Side-chain substitutions in a minibinder against an actinomycete cysteine-rich CWC protein

This site on the cysteine-rich CWC protein from Actinomycetes posed a mixed chemical problem: a binder had to cover nonpolar valine, proline and tryptophan surfaces, satisfy the backbone of an exposed strand, and accommodate opposite charges in an adjoining loop. All structures and effects on binding described here were computed by a structure prediction model, and none was measured in a laboratory.

Target sequence: MTELVEPVGPGAGPLRPRGAGDPGEPAAAPRWCDRCGESVAAGPHEACAAARALEPPRWCAHCRRRMKVQVVPTGWSAVCVEHGEIRG

Starting binder sequence: SQREIRELQRQIATLERNIAFTEYIRDRYPEMSDTYDIGYTPAELQETIRMLKGFRRRLKARLRALQ

Here is the predicted structure of the unmutated complex.
Amino acid sequence: MTELVEPVGPGAGPLRPRGAGDPGEPAAAPRWCDRCGESVAAGPHEACAAARALEPPRWCAHCRRRMKVQVVPTGWSAVCVEHGEIRG
Amino acid sequence: SQREIRELQRQIATLERNIAFTEYIRDRYPEMSDTYDIGYTPAELQETIRMLKGFRRRLKARLRALQ
Repeated sequence: MTELVEPVGPGAGPLRPRGAGDPGEPAAAPRWCDRCGESVAAGPHEACAAARALEPPRWCAHCRRRMKVQVVPTGWSAVCVEHGEIRG
Repeated sequence: SQREIRELQRQIATLERNIAFTEYIRDRYPEMSDTYDIGYTPAELQETIRMLKGFRRRLKARLRALQ
């Protein structure tokens, strides 16, 4: 009965940036919308955020590379070759 | 017990999220398969949805029996 209860949710803690830049710089804020690939500064991206509720990301938020995404029936994994993996 | 009730409620919530996600992918399969690496056919997604819905029904029945 427990096989479907495995958490696919968040990791151990919030705000653990993966692949942070040089040690002397703050953790990098996202620069790119992970749904449409445009700059986060180009707008509020409200429709993109709504789509992301059920869609995996398409673009790395840090470098705009295409995410390598694998979908399984209970979730997904997405890998940026430079910035690592996220899951959902 | 209350612990068992909370556990069933959590399991049901997880199932509902997984069903919604799998249905979304199935319903948009051509676009999703062009964009993402989907390791399942539409028929396999549909079978998974049926299995998950059956499991959800059984958990909901057990939850009702404990309340």

The 67-residue binder had two helices joined by a loop. In its first helix, Phe21 lay against target Val71, Gly75 and Trp76, and Tyr24 met target Leu54 and Glu55. In its loop, Tyr36 engaged target Pro56, Arg58 and Val69, while the Asp37 backbone paired with the target strand at Val69 and Val71. Each variant was made from, and compared with, the best design so far, called the baseline.

Glutamate in place of Arg17 ranked lower than the starting design. This first-helix arginine had no stable contact with the target, and the variant could not be placed with confidence. The charge reversal may have mattered, but the contacts did not explain the loss.

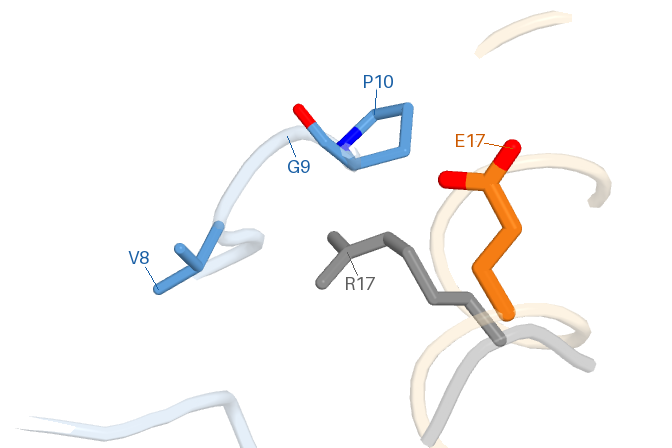
Glutamate (orange, new) in place of binder Arg17 (gray, old), with target Val8, Gly9 and Pro10 in blue. Each close-up shows one of several predicted models, with close polar atoms joined by dashes; the text counts only contacts that most of the models share.

With arginine in place of Gln11, the design scored about level with the baseline. The glutamine, in the first helix, had made no lasting contact, whereas the arginine formed a salt bridge with target Glu6 in a shifted pose. Pairing these charges brought no evident net benefit, and the starting design was retained.

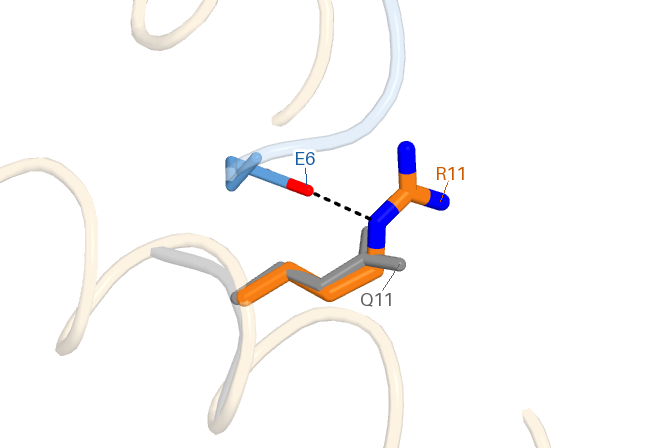
Arginine in place of binder Gln11, with target Glu6 and the old binder superimposed on the new pose.

A variant with tyrosine in place of Phe21, alanine in place of Gly39 and valine in place of Phe55 was a poorer predicted binder. It had no reliable pose. Binder Phe21 had occupied the nonpolar patch around target Val71, where an added hydroxyl might be hard to satisfy. In the binder loop, Gly39 had only grazed that valine, and second-helix Phe55 had no steady contact, but neither substitution could be cleared of a role.

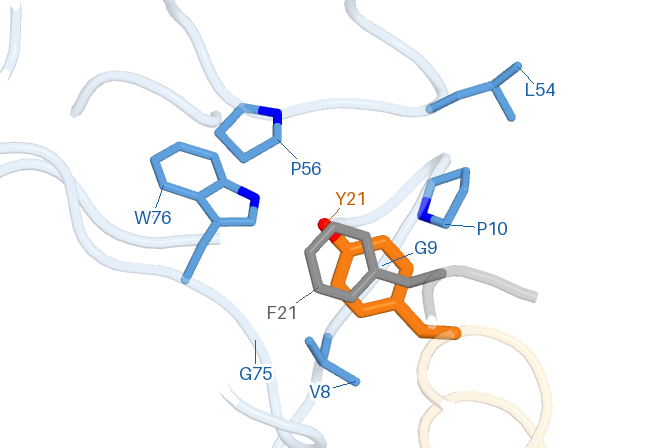
Tyrosine in place of binder Phe21, with target residues including Leu54, Gly75 and Trp76.

Combining tyrosine in place of Phe21, leucine in place of Ile38 and serine in place of Phe55 scored far below the baseline. Binder Phe21 and Ile38 had both rested on target Val71, and no dependable arrangement emerged without them. Leucine branches differently from isoleucine and may have compounded a poor fit, although the serine could also have contributed.

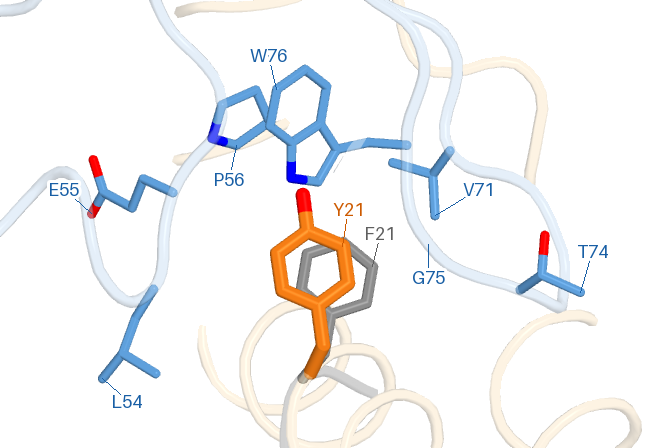
Tyrosine in place of binder Phe21, with target residues including Val71, Thr74, Gly75 and Trp76.

Arginine in place of Gln11, tyrosine in place of Leu52 and histidine in place of Leu59 together ranked higher, and all three entered the baseline. None of the old residues had held a steady contact. Binder Arg11 now formed a salt bridge with target Glu6, and His59 in the second helix hydrogen-bonded to the same glutamate. Tyr52, also in that helix, lay against target Pro7 and hydrogen-bonded to the backbone of target Pro73, while binder Leu15 and Asn18 also gained contact with target Pro7. Because arginine alone had made little difference, the second-helix substitutions probably contributed, though neither was isolated.

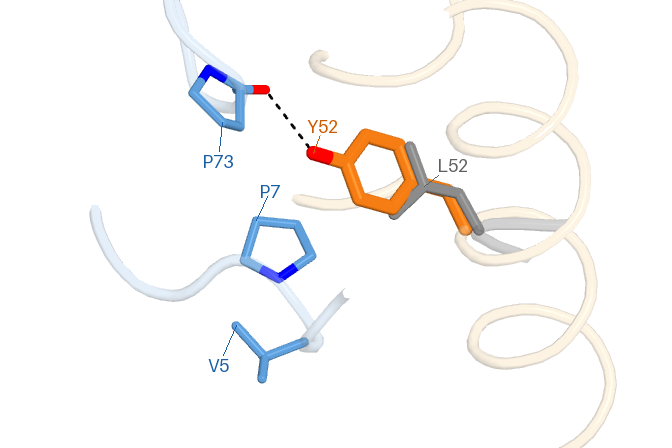
Tyrosine in place of binder Leu52, with target Val5, Pro7 and Pro73 and the old binder superimposed on the new pose.

Tryptophan in place of Tyr36 scored below this new baseline. The loop tyrosine had hydrogen-bonded to target Arg58 and to the backbone of target Pro56. Tryptophan touched target Glu55, Pro56 and Val69 but made neither bond, and binder Thr35 also lost contact with target Arg58. The larger ring apparently could not compensate for the tyrosine hydroxyl.

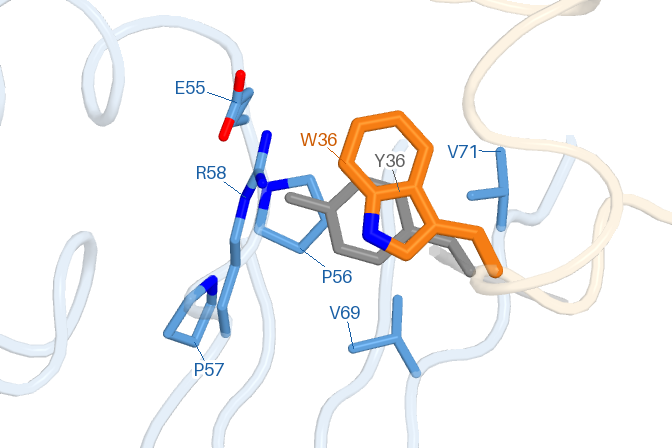
Tryptophan in place of binder Tyr36, with target residues including Glu55, Pro56, Arg58 and Val69.

A much poorer predicted binder resulted from valine in place of Ala20, serine in place of Phe21 and arginine in place of Met51. In the baseline, Ala20 had brushed target Leu54, Phe21 had spanned target Leu54, Val71, Gly75 and Trp76, and Met51 had covered target Leu4 and Val5. The variant's pose was uncertain, plausibly because polar groups replaced nonpolar ones at separate parts of the interface.

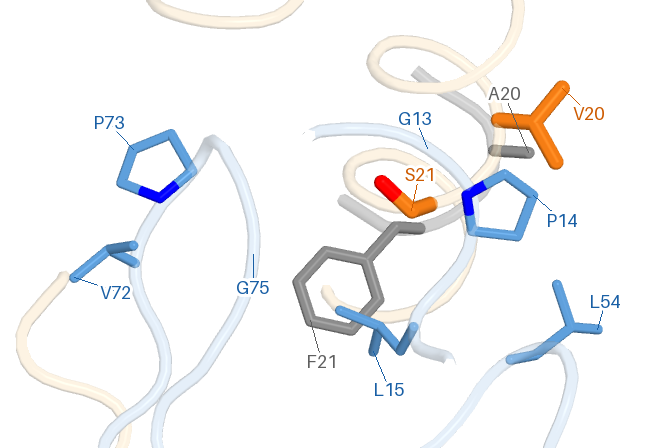
Serine in place of binder Phe21 and valine in place of Ala20, with target residues including Leu54, Val72 and Gly75.

Leucine in place of Ala20, methionine in place of Phe21 and asparagine in place of Tyr36 ranked far lower. No trustworthy complex was predicted. The binder had lost the rings facing target Trp76 and Pro56, and flexible methionine and short asparagine probably could not reproduce their broad surfaces. The effect of extra bulk near target Leu54 was not separable.

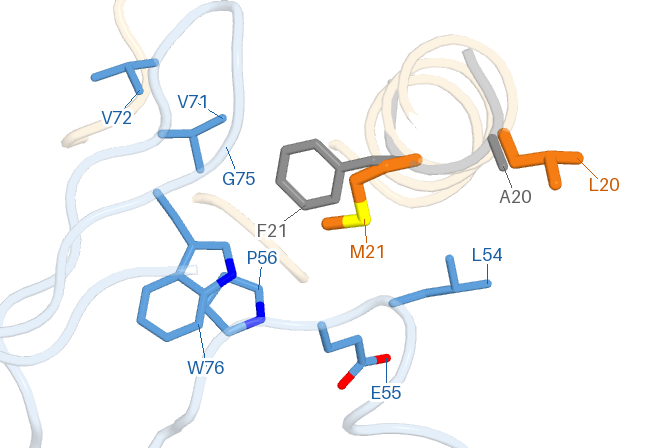
Methionine in place of binder Phe21 and leucine in place of Ala20, overlaid on the earlier pose with target residues including Leu54, Val71 and Trp76.

Aspartate in place of Phe21, on its own, scored far below the baseline. The ring's contacts with target Leu54, Val71, Gly75 and Trp76 gave way to an unresolved pose. A short carboxylate covers little surface and is costly to remove from water, which suggested that this patch needed a nonpolar partner.

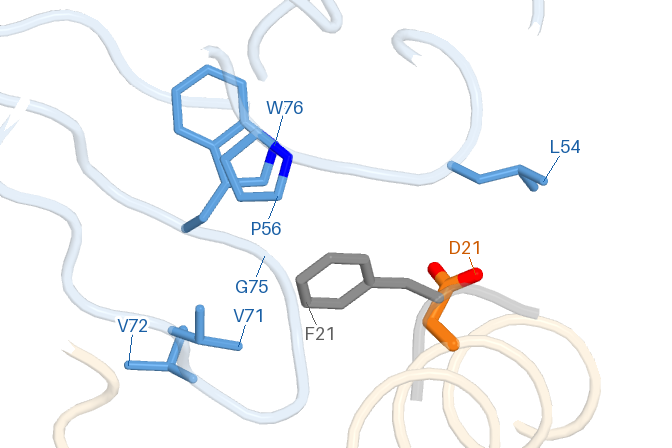
Aspartate in place of binder Phe21, with target residues including Leu54, Val71, Gly75 and Trp76.

Methionine in place of Glu47 gave a better predicted binder and was carried forward. The second-helix glutamate had scarcely reached target Leu4, whereas methionine settled against it. Elsewhere, binder Met32 gained contact with target Glu55. A flexible nonpolar chain presumably suited the leucine better than a charged one did.

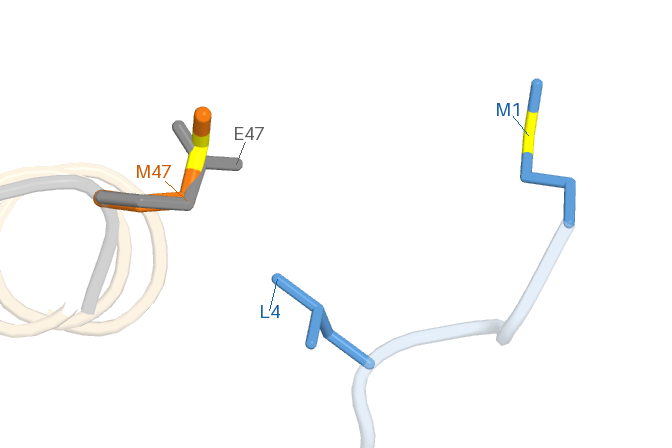
Methionine in place of binder Glu47, with target Met1 and Leu4.

The variant carrying arginine in place of Thr14, leucine in place of Asp37 and tryptophan in place of Ile38 ranked far lower. Binder Thr14 had only skimmed target Gly9, but Asp37 had paired with the target strand and Ile38 had leaned on target Val71. Bulkier loop residues may have disrupted that pairing, although no pose was firm enough to show it.

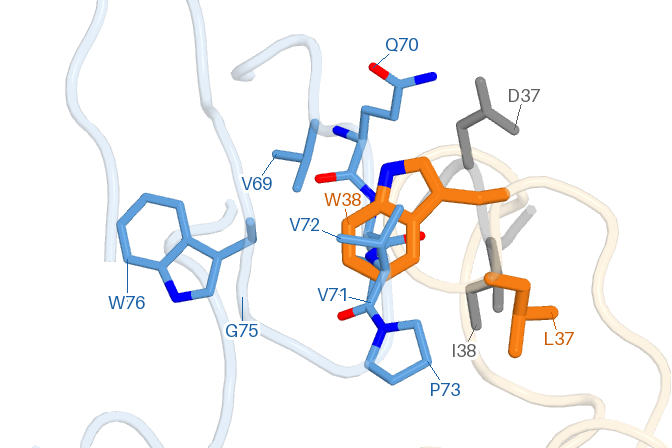
Leucine in place of binder Asp37 and tryptophan in place of Ile38, overlaid on the earlier pose with target residues including Val69, Gln70 and Val71.

Histidine in place of Phe21, valine in place of Met32 and glutamate in place of Tyr52 made a far poorer predicted binder. The old side chains had contacted, respectively, the target patch around Trp76, target Glu55, and target Pro7 and Pro73. The variant lacked a credible pose. Greater polarity opposite nonpolar surfaces was a likely cause, but no single substitution could be blamed.

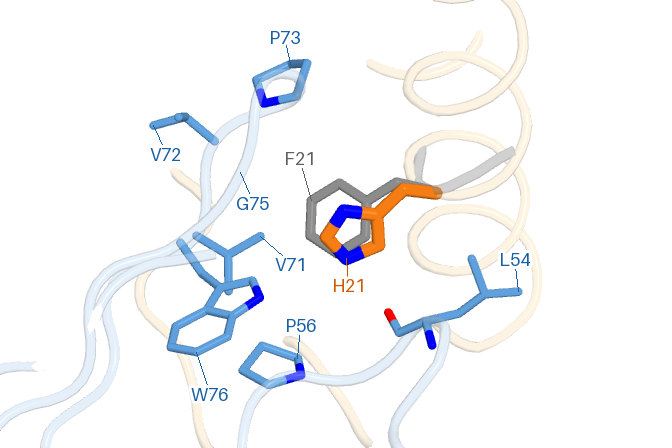
Histidine in place of binder Phe21, overlaid on the earlier pose with target residues including Leu54, Val71 and Trp76.

Arginine in place of Phe55 scored below the baseline. Although it had no steady partner in the starting design, this second-helix ring now rested on target Val5 and Glu6. Arginine made no persistent contact, even with that glutamate, and binder Arg11, Leu15 and Met51 lost contacts with target Glu6, Pro7 and Leu4, respectively. The ring may have helped to position the target's N-terminal segment.

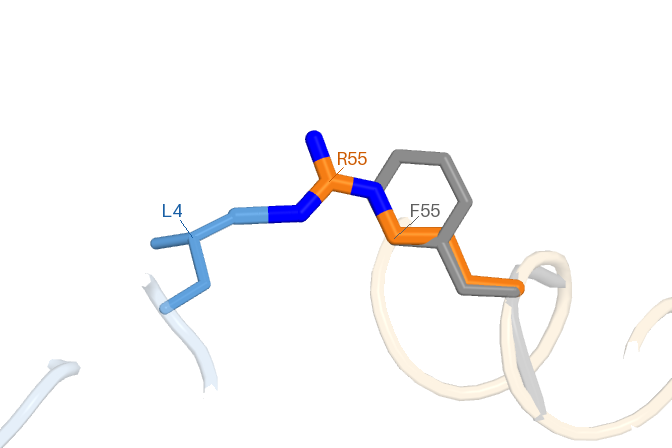
Arginine in place of binder Phe55, with target Leu4 and the old binder superimposed on the new pose.

With glutamate in place of Thr35, glutamate in place of Gln46 and tyrosine in place of Phe55, the design ranked lower. Binder Glu35 kept the threonine's contact with target Arg58 and added a salt bridge to target Arg66, but the bridges from binder Glu31 to target Arg58 and binder Arg11 to target Glu6 disappeared. Binder position 46 stayed out of contact, and Tyr55 lost the phenylalanine's packing. These losses seemingly outweighed the new charge pair.

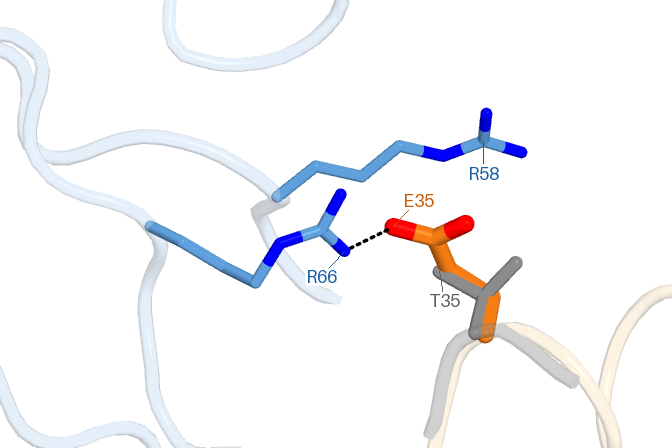
Glutamate in place of binder Thr35, with target Arg58 and Arg66.

Glutamate in place of Ile25, phenylalanine in place of Glu31 and glutamate in place of Met51 scored far below the baseline. The binder could not be positioned reliably. Its Ile25 had lightly touched target Val71, its Glu31 had paired with target Arg58, and its Met51 had covered target Leu4. Adding charge beside nonpolar residues and removing a salt bridge could each have been harmful.

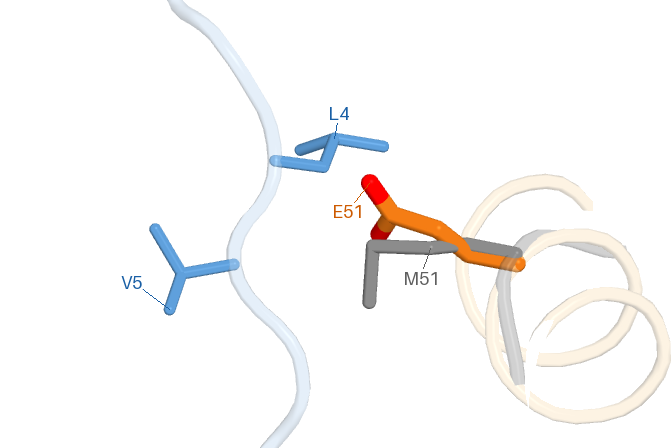
Glutamate in place of binder Met51, overlaid on the earlier pose with target Leu4 and Val5.

Proline in place of Gly39 ranked far higher and became part of the baseline. The loop glycine had shared a backbone hydrogen bond with target Val71. Proline, which has no amide hydrogen, instead sat against target Gln70, and binder Asp37 gained a hydrogen bond to that glutamine. The improvement came despite binder Arg11, Met51 and Phe55 losing contacts with target Glu6, Leu4 and Val5. Since proline restricts the backbone, it may have held the loop in a shape suited to the strand.

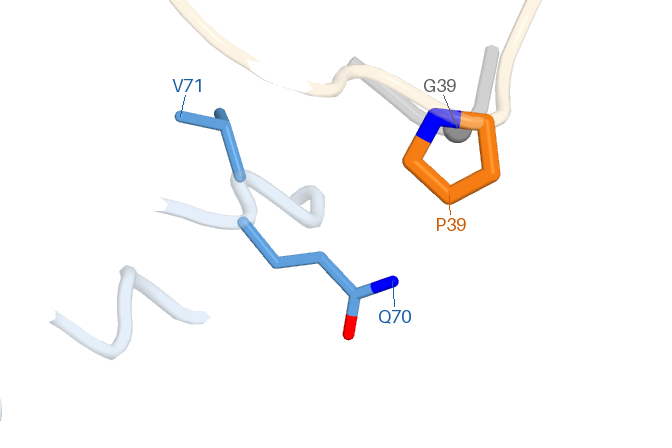
Proline in place of binder Gly39, with target Gln70 and Val71.

Aspartate in place of Met32, tryptophan in place of Thr35 and phenylalanine in place of Tyr52 yielded a much poorer predicted binder. Binder Asp32 formed a salt bridge with target Arg58 but brought negative charge near target Glu55, which methionine had contacted. Binder Trp35 reached beyond target Arg58 to Trp59 and Arg66, and binder Phe52 touched target Pro7 as well as Pro73. However, binder Glu31 lost its salt bridge, and Asp37 and Pro39 parted from target Gln70. Repulsion and the loosened loop may have outweighed the added contacts.

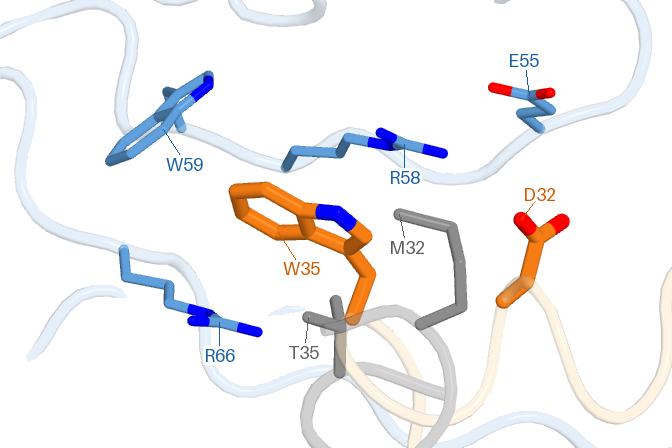
Tryptophan in place of binder Thr35 and aspartate in place of Met32, with target Glu55, Arg58, Trp59 and Arg66.

Serine in place of Asp37 left the ranking essentially unchanged and was not retained. The backbone hydrogen bonds to target Val69 and Val71 persisted, the bond to target Gln70 was lost, and binder Thr14, Met51 and Phe55 gained contacts near the target's N-terminus. The backbone pairing therefore seemed more important here than the carboxylate.

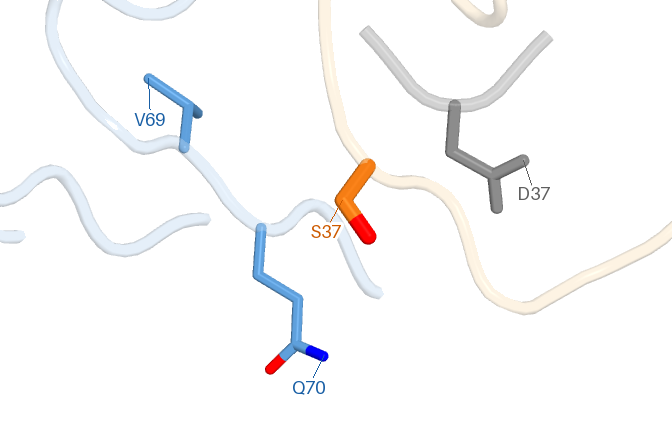
Serine in place of binder Asp37, with target Val69 and Gln70.

A variant with isoleucine in place of Thr22, isoleucine in place of Tyr24 and glutamine in place of Thr35 scored far below the baseline. The isoleucines touched target Pro73 and Leu54, but lacked the hydroxyls that had bonded to the target's Pro73 backbone and Glu55. Binder Gln35 hydrogen-bonded to target Arg58 where threonine had packed. Neither this bond nor new contacts with target Glu6 and Gly9 appeared to compensate, though the substitutions were not tested separately.

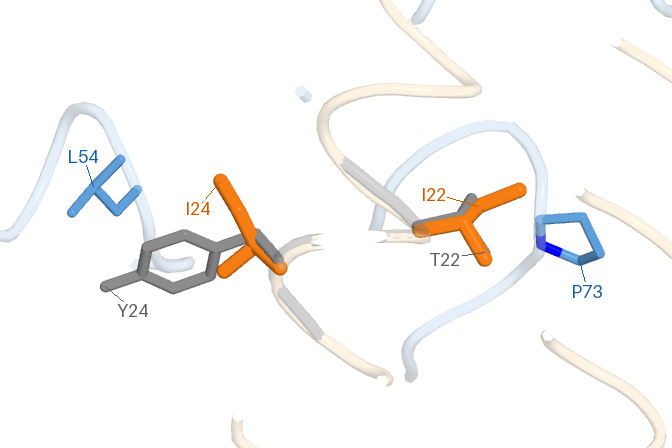
Isoleucine in place of binder Tyr24 and Thr22, with target Leu54 and Pro73 and the old binder superimposed on the new pose.

The best design overall carried Arg11, Pro39, Met47, Tyr52 and His59. It ranked far higher than the starting design, and its interface was predicted with confidence.

Final binder sequence: SQREIRELQRRIATLERNIAFTEYIRDRYPEMSDTYDIPYTPAELQMTIRMYKGFRRRHKARLRALQ

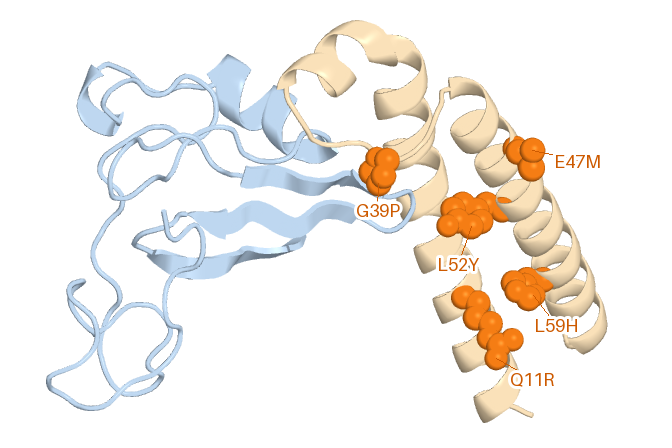
The final complex, with the target in pale blue, the binder in pale orange and side chains that differ from the start as orange spheres.

Overall, the predictions favored a binder with phenylalanine at position 21 over target Leu54, Val71, Gly75 and Trp76, and tyrosine at position 36 bonding to the target Pro56 backbone. They favored a loop that paired with the target strand through aspartate or serine at position 37, followed by Ile38, Pro39 and Tyr40 lying along target Gln70 to Pro73. Binder Thr22 and Tyr24 supplied hydrogen bonds, Glu31 paired with target Arg58, and binder Tyr52 covered target Pro73, although these positions were varied only in combination. Nonpolar Met47 and Phe55 were preferred in the second helix, even though their contacts did not persist in the final interface. The predictions disfavored charge at position 21, tryptophan at position 36, glutamate at position 17 and arginine at position 55, along with combinations that enlarged the strand-pairing residues, removed interface hydroxyls or put a carboxylate at position 32 beside target Glu55.